The target was the glycosyl transferase family 28 C-terminal domain-containing protein from Paenibacillus.

Target sequence: MILITVGTQRFQFNRLLRSVDQLVEEGVLTDSVIAQIGYSDYKPRQYTYADFYKLEEMDQLTRACDVCITHGGIGSILNALKYNKKVIVMPRRRSLGEHVDDHQAEISTAFGEKGYIQVAEDVDQLRLLLTEIDHLHFNAYIQEESNLLHAIKAYLQTLG

Starting minibinder sequence: MSLFLELLDIQIEVFIKMDAFNLGDDFDKVQEIIEEVLNEVGESKPVKEVLEEVLKKVKKKVKKGELSKKAEKIVKEMLEEIKN

Predicted structure:
């Protein structure tokens, strides 16, 4: 099962939802797809969706998924990583009217550089990552060792 | 480096602590507050001052019943751990 999340803020993320419909139609995505679409006007045509899920329902979906594709909110990333899920982020972009800033892109770069997620800037990159998903390496999150926290602190030090 | 990135390790620590108490909804609301404060004050403020403004907004939402007191305590502890 593939889980799609676009967050709970009042912003459209139709670009991700259309990309996923395209990849289902192309046969790239053959597993079941379940999406939280939030306030997005685009309604998926080829997969199951709801506007919002309750916290416990989202937790259950996250635990059940093999891959999580998300908008790049810190909470969405960390909730998937705590269950050691494969995470692909398509970050929202200010230039496309998808958010008020590019913080989600900054977060995605940090997590990606430390090997915890993969980043897809468009449908072509998403297709490539999903086609090769079984061969991609994702660093395991170990909460007791706080390995993610140490890796992020080290990354931030390289930035000055 | 943006102030948002400077706060990333703190945001992860807040997540770990809030997740231990099943406060995922509260975490999301605190993240929205951090983003709101950063957009209001811009990049010129020290991290400590940003977190003080975050705590003020957190206290307001707790008073309105929109955040838990446990979430406020966690945010307050993170501010206290930051030494000038």

All structures and binding outcomes were predicted from models of the complex, and none was measured.

Trial 1 introduced Asp9Pro in the binder's first helix, where the aspartate had rested against target Lys153 and Leu156. The variant was predicted to bind far more loosely than the starting design and was dropped. It could not be placed reliably on the target. Proline may have strained the helix or removed a useful charge near Lys153, at least in this sequence background.

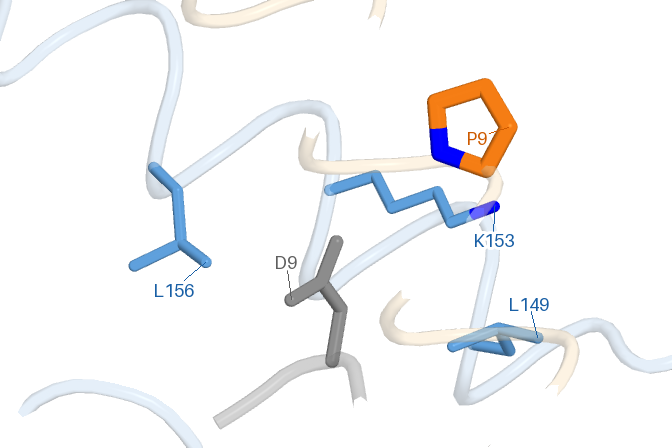
Asp9Pro is overlaid on the earlier pose near Lys153 and Leu156, with the old side chain gray, the new one orange and target residues blue. Throughout, dashed lines are the polar contacts of just the one model drawn; a bond that most other predictions lack is treated as absent in the text.

Trial 2 combined Met1Leu, Leu8Thr, Phe15Asp and Phe27Asn. On the target, Met1 had contacted Leu156 and Leu159, Leu8 had met Ile74 and Ile152, Phe15 had covered Leu78 and Asn79, and Phe27 had lain against Ile74 and Gly75. Predicted binding showed a large loss, with no dependable pose. Exchanging several hydrophobic side chains for smaller polar ones probably removed much of the buried surface.

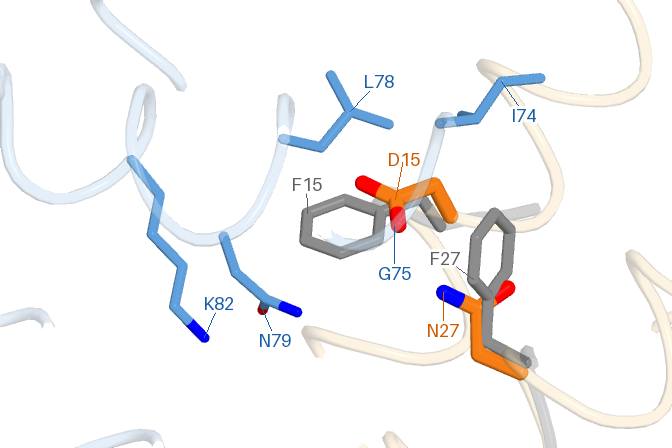
Phe15Asp and Phe27Asn are overlaid on the earlier pose near target Ile74, Gly75, Leu78 and Asn79.

Trial 3 made Gln31Glu in the second helix, where the glutamine had only grazed target Ile74. Here the substitution lowered predicted binding and was not kept. The glutamate lay against target Gly73 and Ile74 and hydrogen-bonded to the backbone of Ile74 and Gly75. These apparently favorable contacts did not explain the loss.

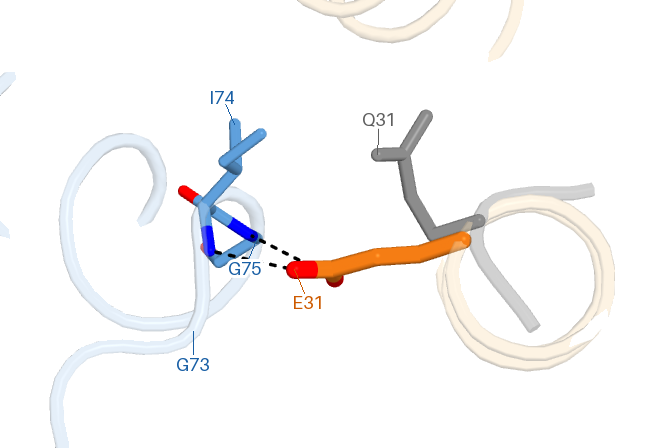
Gln31Glu is shown beside target Gly73, Ile74 and Gly75.

Trial 4 made Gly24Gln, also in the second helix, at a residue that had scarcely reached target Leu55. All told, the variant was expected to bind more strongly, and it became the running best. Gln24 only brushed target Leu55, Asn79 and Lys82, but binder Ile12 gained contact with target Leu78 and Leu148. The benefit may have been indirect, since replacing a flexible glycine can steady a helix.

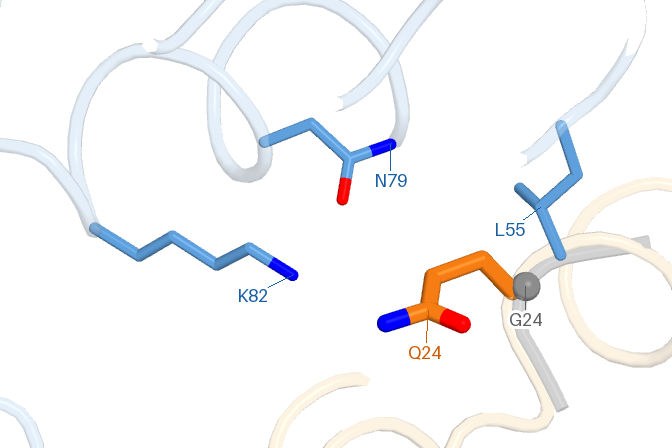
Gly24Gln is shown with target Leu55, Asn79 and Lys82.

Trial 5 combined Leu5His, Leu8Phe, Glu35Asp and Leu38Ile. Leu5 had contacted target Glu106 and Leu156, and Leu8 had sat among Ile74, Phe111 and Ile152. Glu35 had hydrogen-bonded to target Gln9, while Leu38 had skimmed His103. The set was predicted to be strongly unfavorable and was discarded. The binder shifted, leaving His5 just within reach of target Glu113 and Phe8 against Ala110, Phe111 and Lys114. Asp35 and Ile38 both met target His103, but Asp35 also approached the like-charged Asp101. Extra bulk at position 8 and charge repulsion were both plausible causes.

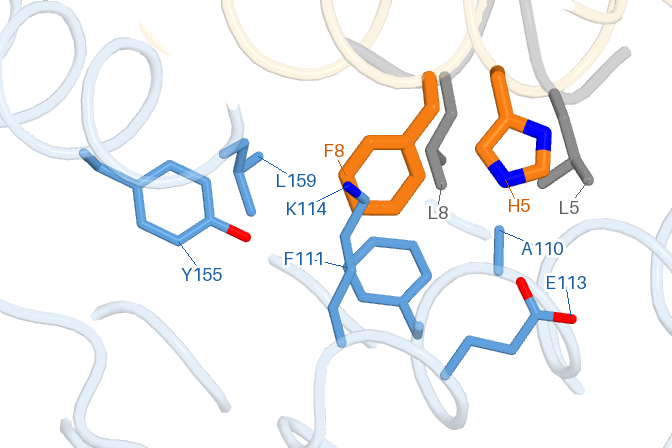
Leu8Phe and Leu5His are shown near target Ala110, Phe111, Glu113 and Lys114, with the old binder overlaid on the new pose.

Trial 6 paired Asp9Pro with Gln31Glu, now in the presence of Gln24. Asp9 had rested on target Lys153 and Leu156, and Gln31 had contacted Ile74 and hydrogen-bonded to the Gly75 backbone. The upshot was better predicted binding, and both substitutions entered the running best. Pro9 retained the aspartate's partners, while Glu31 added contact with target Gly73 and a hydrogen bond to the Ile74 backbone. Binder Leu8 also reached target Ile107. Backbone amides at the start of a helix, as here on the target, often suit a carboxylate. Yet each substitution had been detrimental alone in the starting design, so their value evidently depended on each other, on Gln24, or on both.

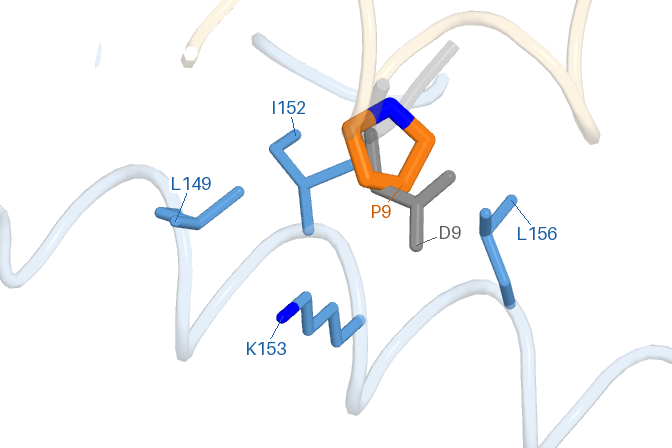
Asp9Pro is shown with target Leu149, Ile152, Lys153 and Leu156.

Trial 7 combined Ser2Glu, Phe4Asn, Ile12Val and Glu35Met. On the target, Ser2 had hydrogen-bonded to Glu106, Phe4 had contacted Asp101 and His103, Ile12 had met Leu149 and Ile152, and Glu35 had hydrogen-bonded to Gln9 and His103. The variant was flagged as probably much looser than the running best, and it yielded no trustworthy complex. Likely contributors were an acid placed near target Glu106, reduced hydrophobic bulk and lost hydrogen bonds.

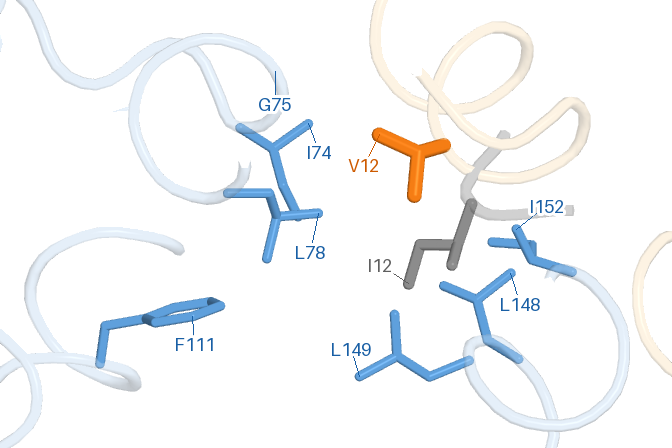
Ile12Val is shown with nearby target residues, including Leu78, Leu149 and Ile152.

Trial 8 paired Phe4Tyr with Glu31Thr. Phe4 had lain against target Asp101 and His103, and Glu31 had hydrogen-bonded to the backbone of Ile74 and Gly75. The computed result was a loss relative to the running best. Tyr4 kept His103 and hydrogen-bonded to Asp101, but Thr31 hardly reached its neighbors, and binder Phe27 lost target Ile74 and Gly75. Threonine may have been too short to hold the second helix in place, although the tyrosine's effect was not tested separately.

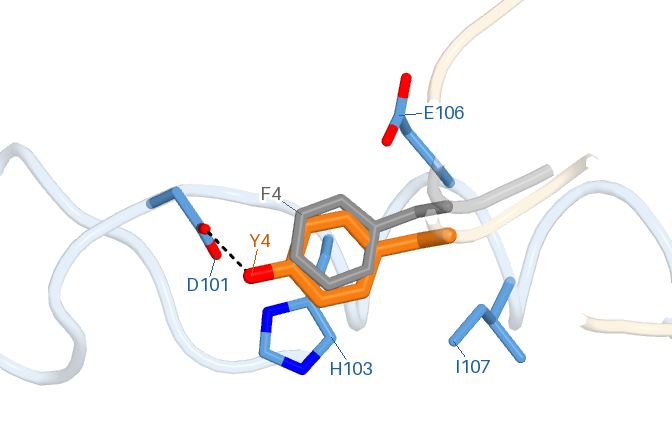
Phe4Tyr is shown beside target Asp101, His103, Glu106 and Ile107.

Trial 9 made Asp19Phe in the first helix, replacing a residue that had formed a salt bridge with target Lys82. Here the substitution sharply lowered predicted binding, and no reliable pose emerged. A bulky, uncharged ring could not pair with the lysine's charge, which suggested that this site called for an acid.

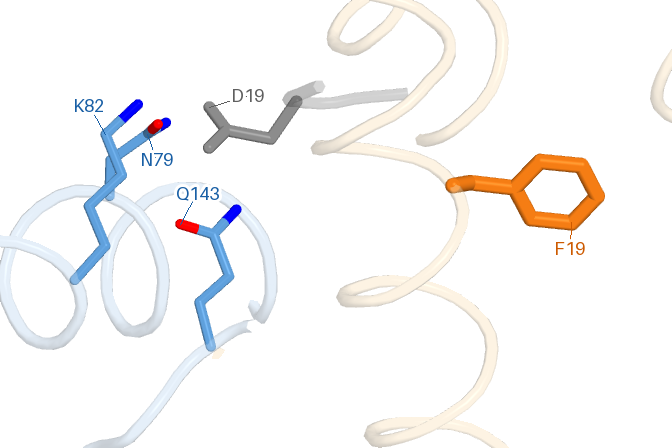
Asp19Phe is overlaid on the earlier pose near target Asn79, Lys82 and Gln143.

Trial 10 made Leu5Gly, removing a first-helix side chain that had contacted target Glu106 and Leu156. Overall, the variant was expected to bind more weakly and was set aside. Gly5 made only marginal contact with Leu156, and binder Leu8 and Phe15 lost target Ile107 and Lys82, respectively. Glycine probably left a gap in the interface and may also have loosened the helix.

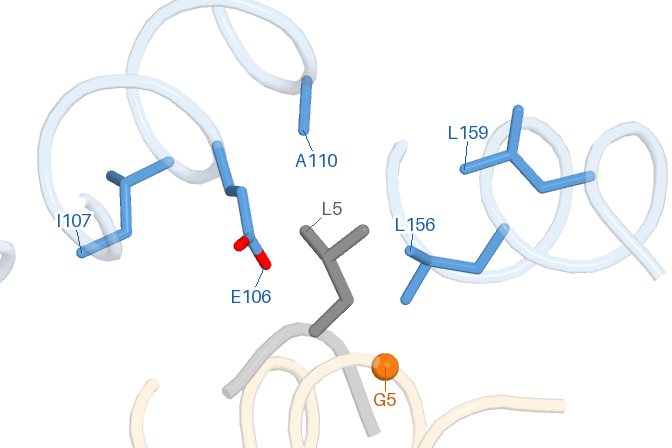
Leu5Gly is shown with target Glu106, Ile107, Ala110 and Leu156.

Trial 11 made Met1Tyr at the binder's N terminus, which had rested on target Leu156. The substitution was predicted to be roughly neutral and was not carried forward. Tyr1 contacted both Leu156 and Leu159, while the salt bridge between binder Glu13 and target Lys153 disappeared. These changes may have offset each other, or the terminal residue may have mattered little.

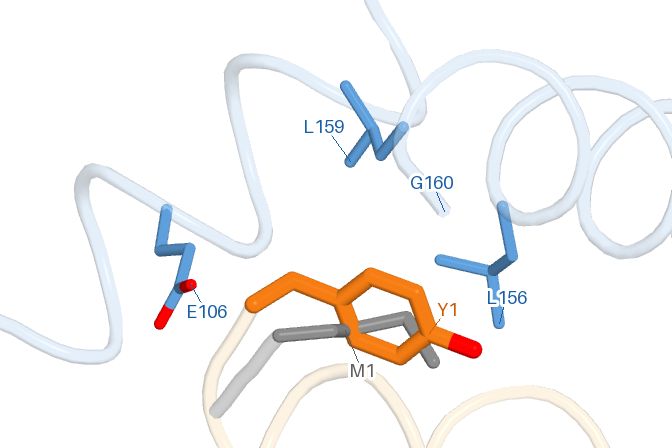
Met1Tyr is shown beside target Leu156 and Leu159.

Trial 12 combined Phe4Leu, Pro9Ala, Phe15Trp and Glu35His. On the target, Phe4 had contacted Asp101 and His103, Pro9 had met Lys153 and Leu156, Phe15 had covered Leu78, Asn79 and Lys82, and Glu35 had hydrogen-bonded to Gln9 and His103. The variant came out far worse in predicted binding. Trp15 added target Gln143 and a hydrogen bond to Asn79, and His35 hydrogen-bonded to Asp101. However, Leu4 kept only His103, Ala9 made only glancing contacts, and binder Ser2 and Leu5 lost target Glu106. Loosening at the binder's N-terminal end may have outweighed the additions.

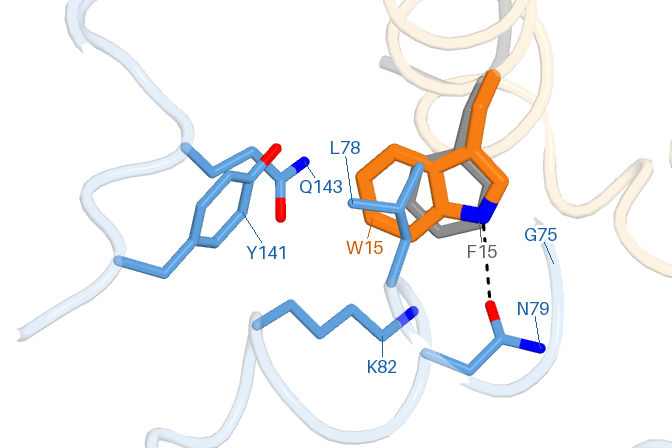
Phe15Trp is shown with target Leu78, Asn79, Lys82 and Gln143.

Trial 13 combined Phe15Leu, Gln24Glu, Asp28Thr and Glu35Asp. Phe15 had covered target Leu78, Asn79 and Lys82, Gln24 had rested on Leu55, Asp28 had grazed Gly75, and Glu35 had hydrogen-bonded to Gln9 and His103. This variant was probably much looser than the running best, and the model gave it no credible placement. Shorter side chains at positions 15 and 35 may have fallen short of their partners, but no single cause could be assigned.

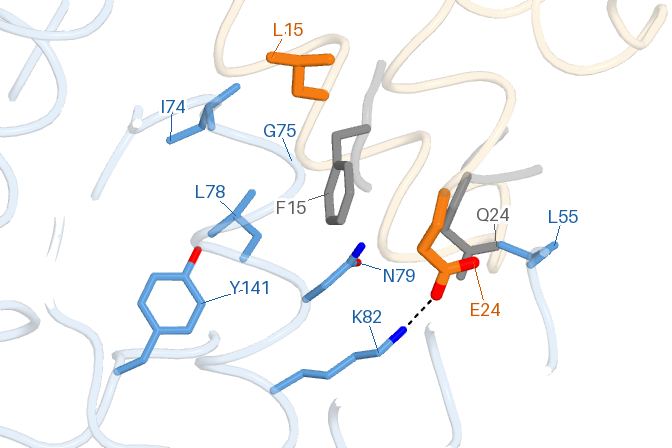
Phe15Leu and Gln24Glu are shown with target Leu55, Leu78, Asn79 and Lys82.

Trial 14 combined Val14Leu, Ile16Asn, Glu53Lys and Leu67Ile. Ile16 had lightly touched target Tyr141 and Ser146, and the other residues had made no consistent contact. Predicted binding showed a gain, and all four substitutions joined the running best. Asn16 hydrogen-bonded to target Tyr141 and Gln143, binder Phe15 reached target Gly75, and the Glu13 salt bridge to target Lys153 was lost. An amide plausibly suited this polar loop better than isoleucine had. The other substitutions stayed clear of the target but could have contributed through the binder's fold.

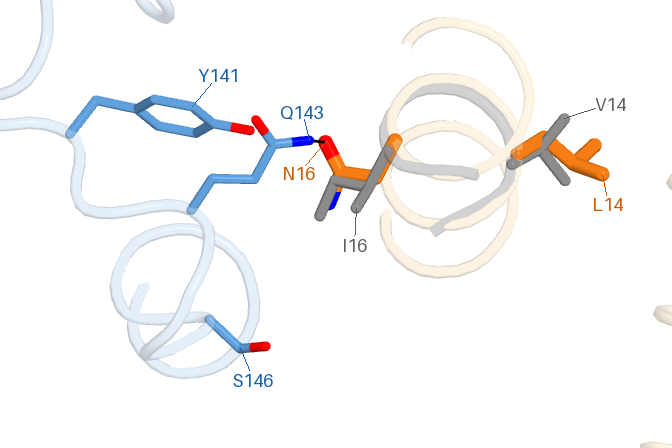
Ile16Asn and Val14Leu are shown with target Tyr141, Gln143 and Ser146.

Trial 15 combined Leu8Asn, Pro9Asp, Asn16Asp and Glu35Asp. Leu8 had nestled among target Ile74, Ile107, Phe111 and Ile152, and Pro9 had met Lys153 and Leu156. Asn16 had hydrogen-bonded to target Tyr141 and Gln143, and Glu35 to Gln9 and His103. Here predicted binding fell steeply. Asn8 traded the hydrophobic cluster for a hydrogen bond to target His103, Asp9 kept only Lys153, and Asp16 disengaged. Asp35 hydrogen-bonded to target Gln9, His99 and His103 but again approached Asp101. Lost hydrophobic packing and charge repulsion probably both contributed.

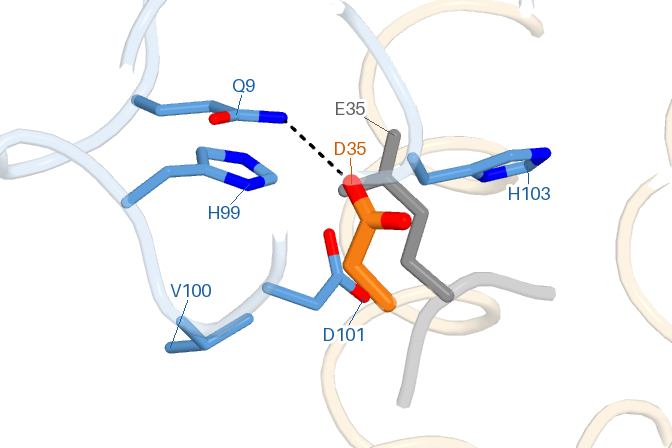
Glu35Asp is shown with target Gln9, His99, Asp101 and His103.

Trial 16 paired Asn16Leu with Asn39Gln. Asn16 had hydrogen-bonded to target Tyr141 and Gln143, and Asn39 to Asp101. On balance, the variant was expected to bind more weakly and was not kept. Gln39 preserved its hydrogen bond and added target Val100, whereas Leu16 merely leaned on Gln143. Losing the amide at position 16 was the likelier cause, though it was not isolated.

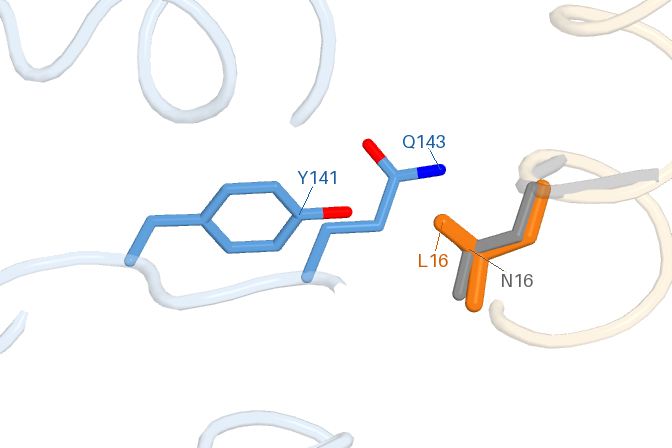
Asn16Leu is shown beside target Tyr141 and Gln143.

Trial 17 combined Pro9Val, Asp19Asn, Asp28Gly and Glu31Phe. On the target, Pro9 had contacted Lys153 and Leu156, Asp19 had paired with Lys82, Asp28 had brushed Thr8 and Gly75, and Glu31 had hydrogen-bonded to the Ile74 and Gly75 backbone. The set was strongly unfavorable for predicted binding and produced no convincing pose. Asparagine could not preserve the salt bridge, nor phenylalanine the hydrogen bonds, and either loss may have contributed.

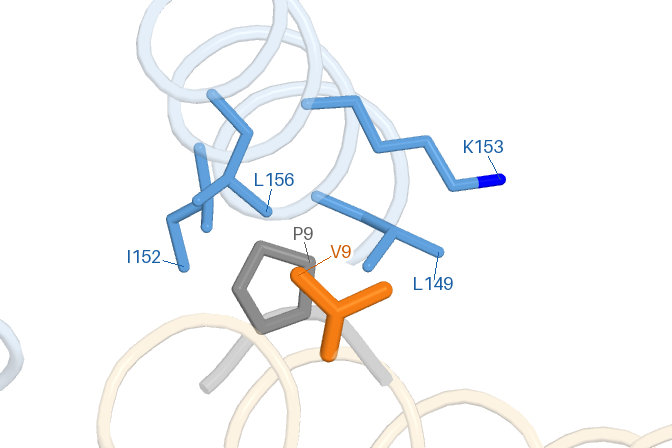
Pro9Val is shown with target Leu149, Ile152, Lys153 and Leu156.

The best design overall came from trial 14 and carried Asp9Pro, Val14Leu, Ile16Asn, Gly24Gln, Gln31Glu, Glu53Lys and Leu67Ile. It was predicted to bind far better than the starting design, with a confidently modeled interface.

Final sequence: MSLFLELLPIQIELFNKMDAFNLQDDFDKVEEIIEEVLNEVGESKPVKEVLEKVLKKVKKKVKKGEISKKAEKIVKEMLEEIKN

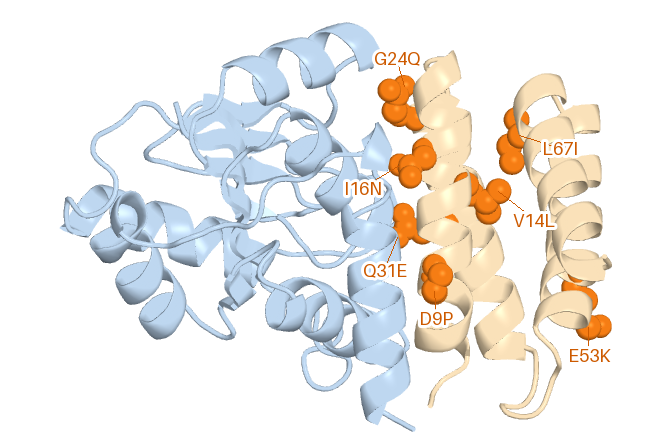
The final complex is shown with the target pale blue, the binder pale orange and the side chains that differ from the start as orange spheres.

The predictions favored a hydrophobic binder face bordered by well-placed polar groups. Binder Leu5, Leu8 and Ile12 supplied aliphatic packing against target Ile74, Ile107, Phe111, Leu149, Ile152 and Leu156. Phe4 lay on target His103, Phe15 on Leu78 and Asn79, and Phe27 on Ile74 and Gly75. Around them, the favored choices were an acid at position 19 for target Lys82, an amide at 16 for Tyr141 and Gln143, glutamate at 35 for Gln9 and His103, and glutamine rather than glycine at 24. Pro9 and Glu31 were favored only together and alongside Gln24, while position 1 accepted methionine or tyrosine.

The predictions argued most directly against glycine at position 5 and phenylalanine at 19. With less certainty, because the substitutions came in groups, they also disfavored polar or resized side chains at 8 and 15, leucine or aspartate at 16, and aspartate at 35 near target Asp101. Added contacts alone did not ensure better predicted binding.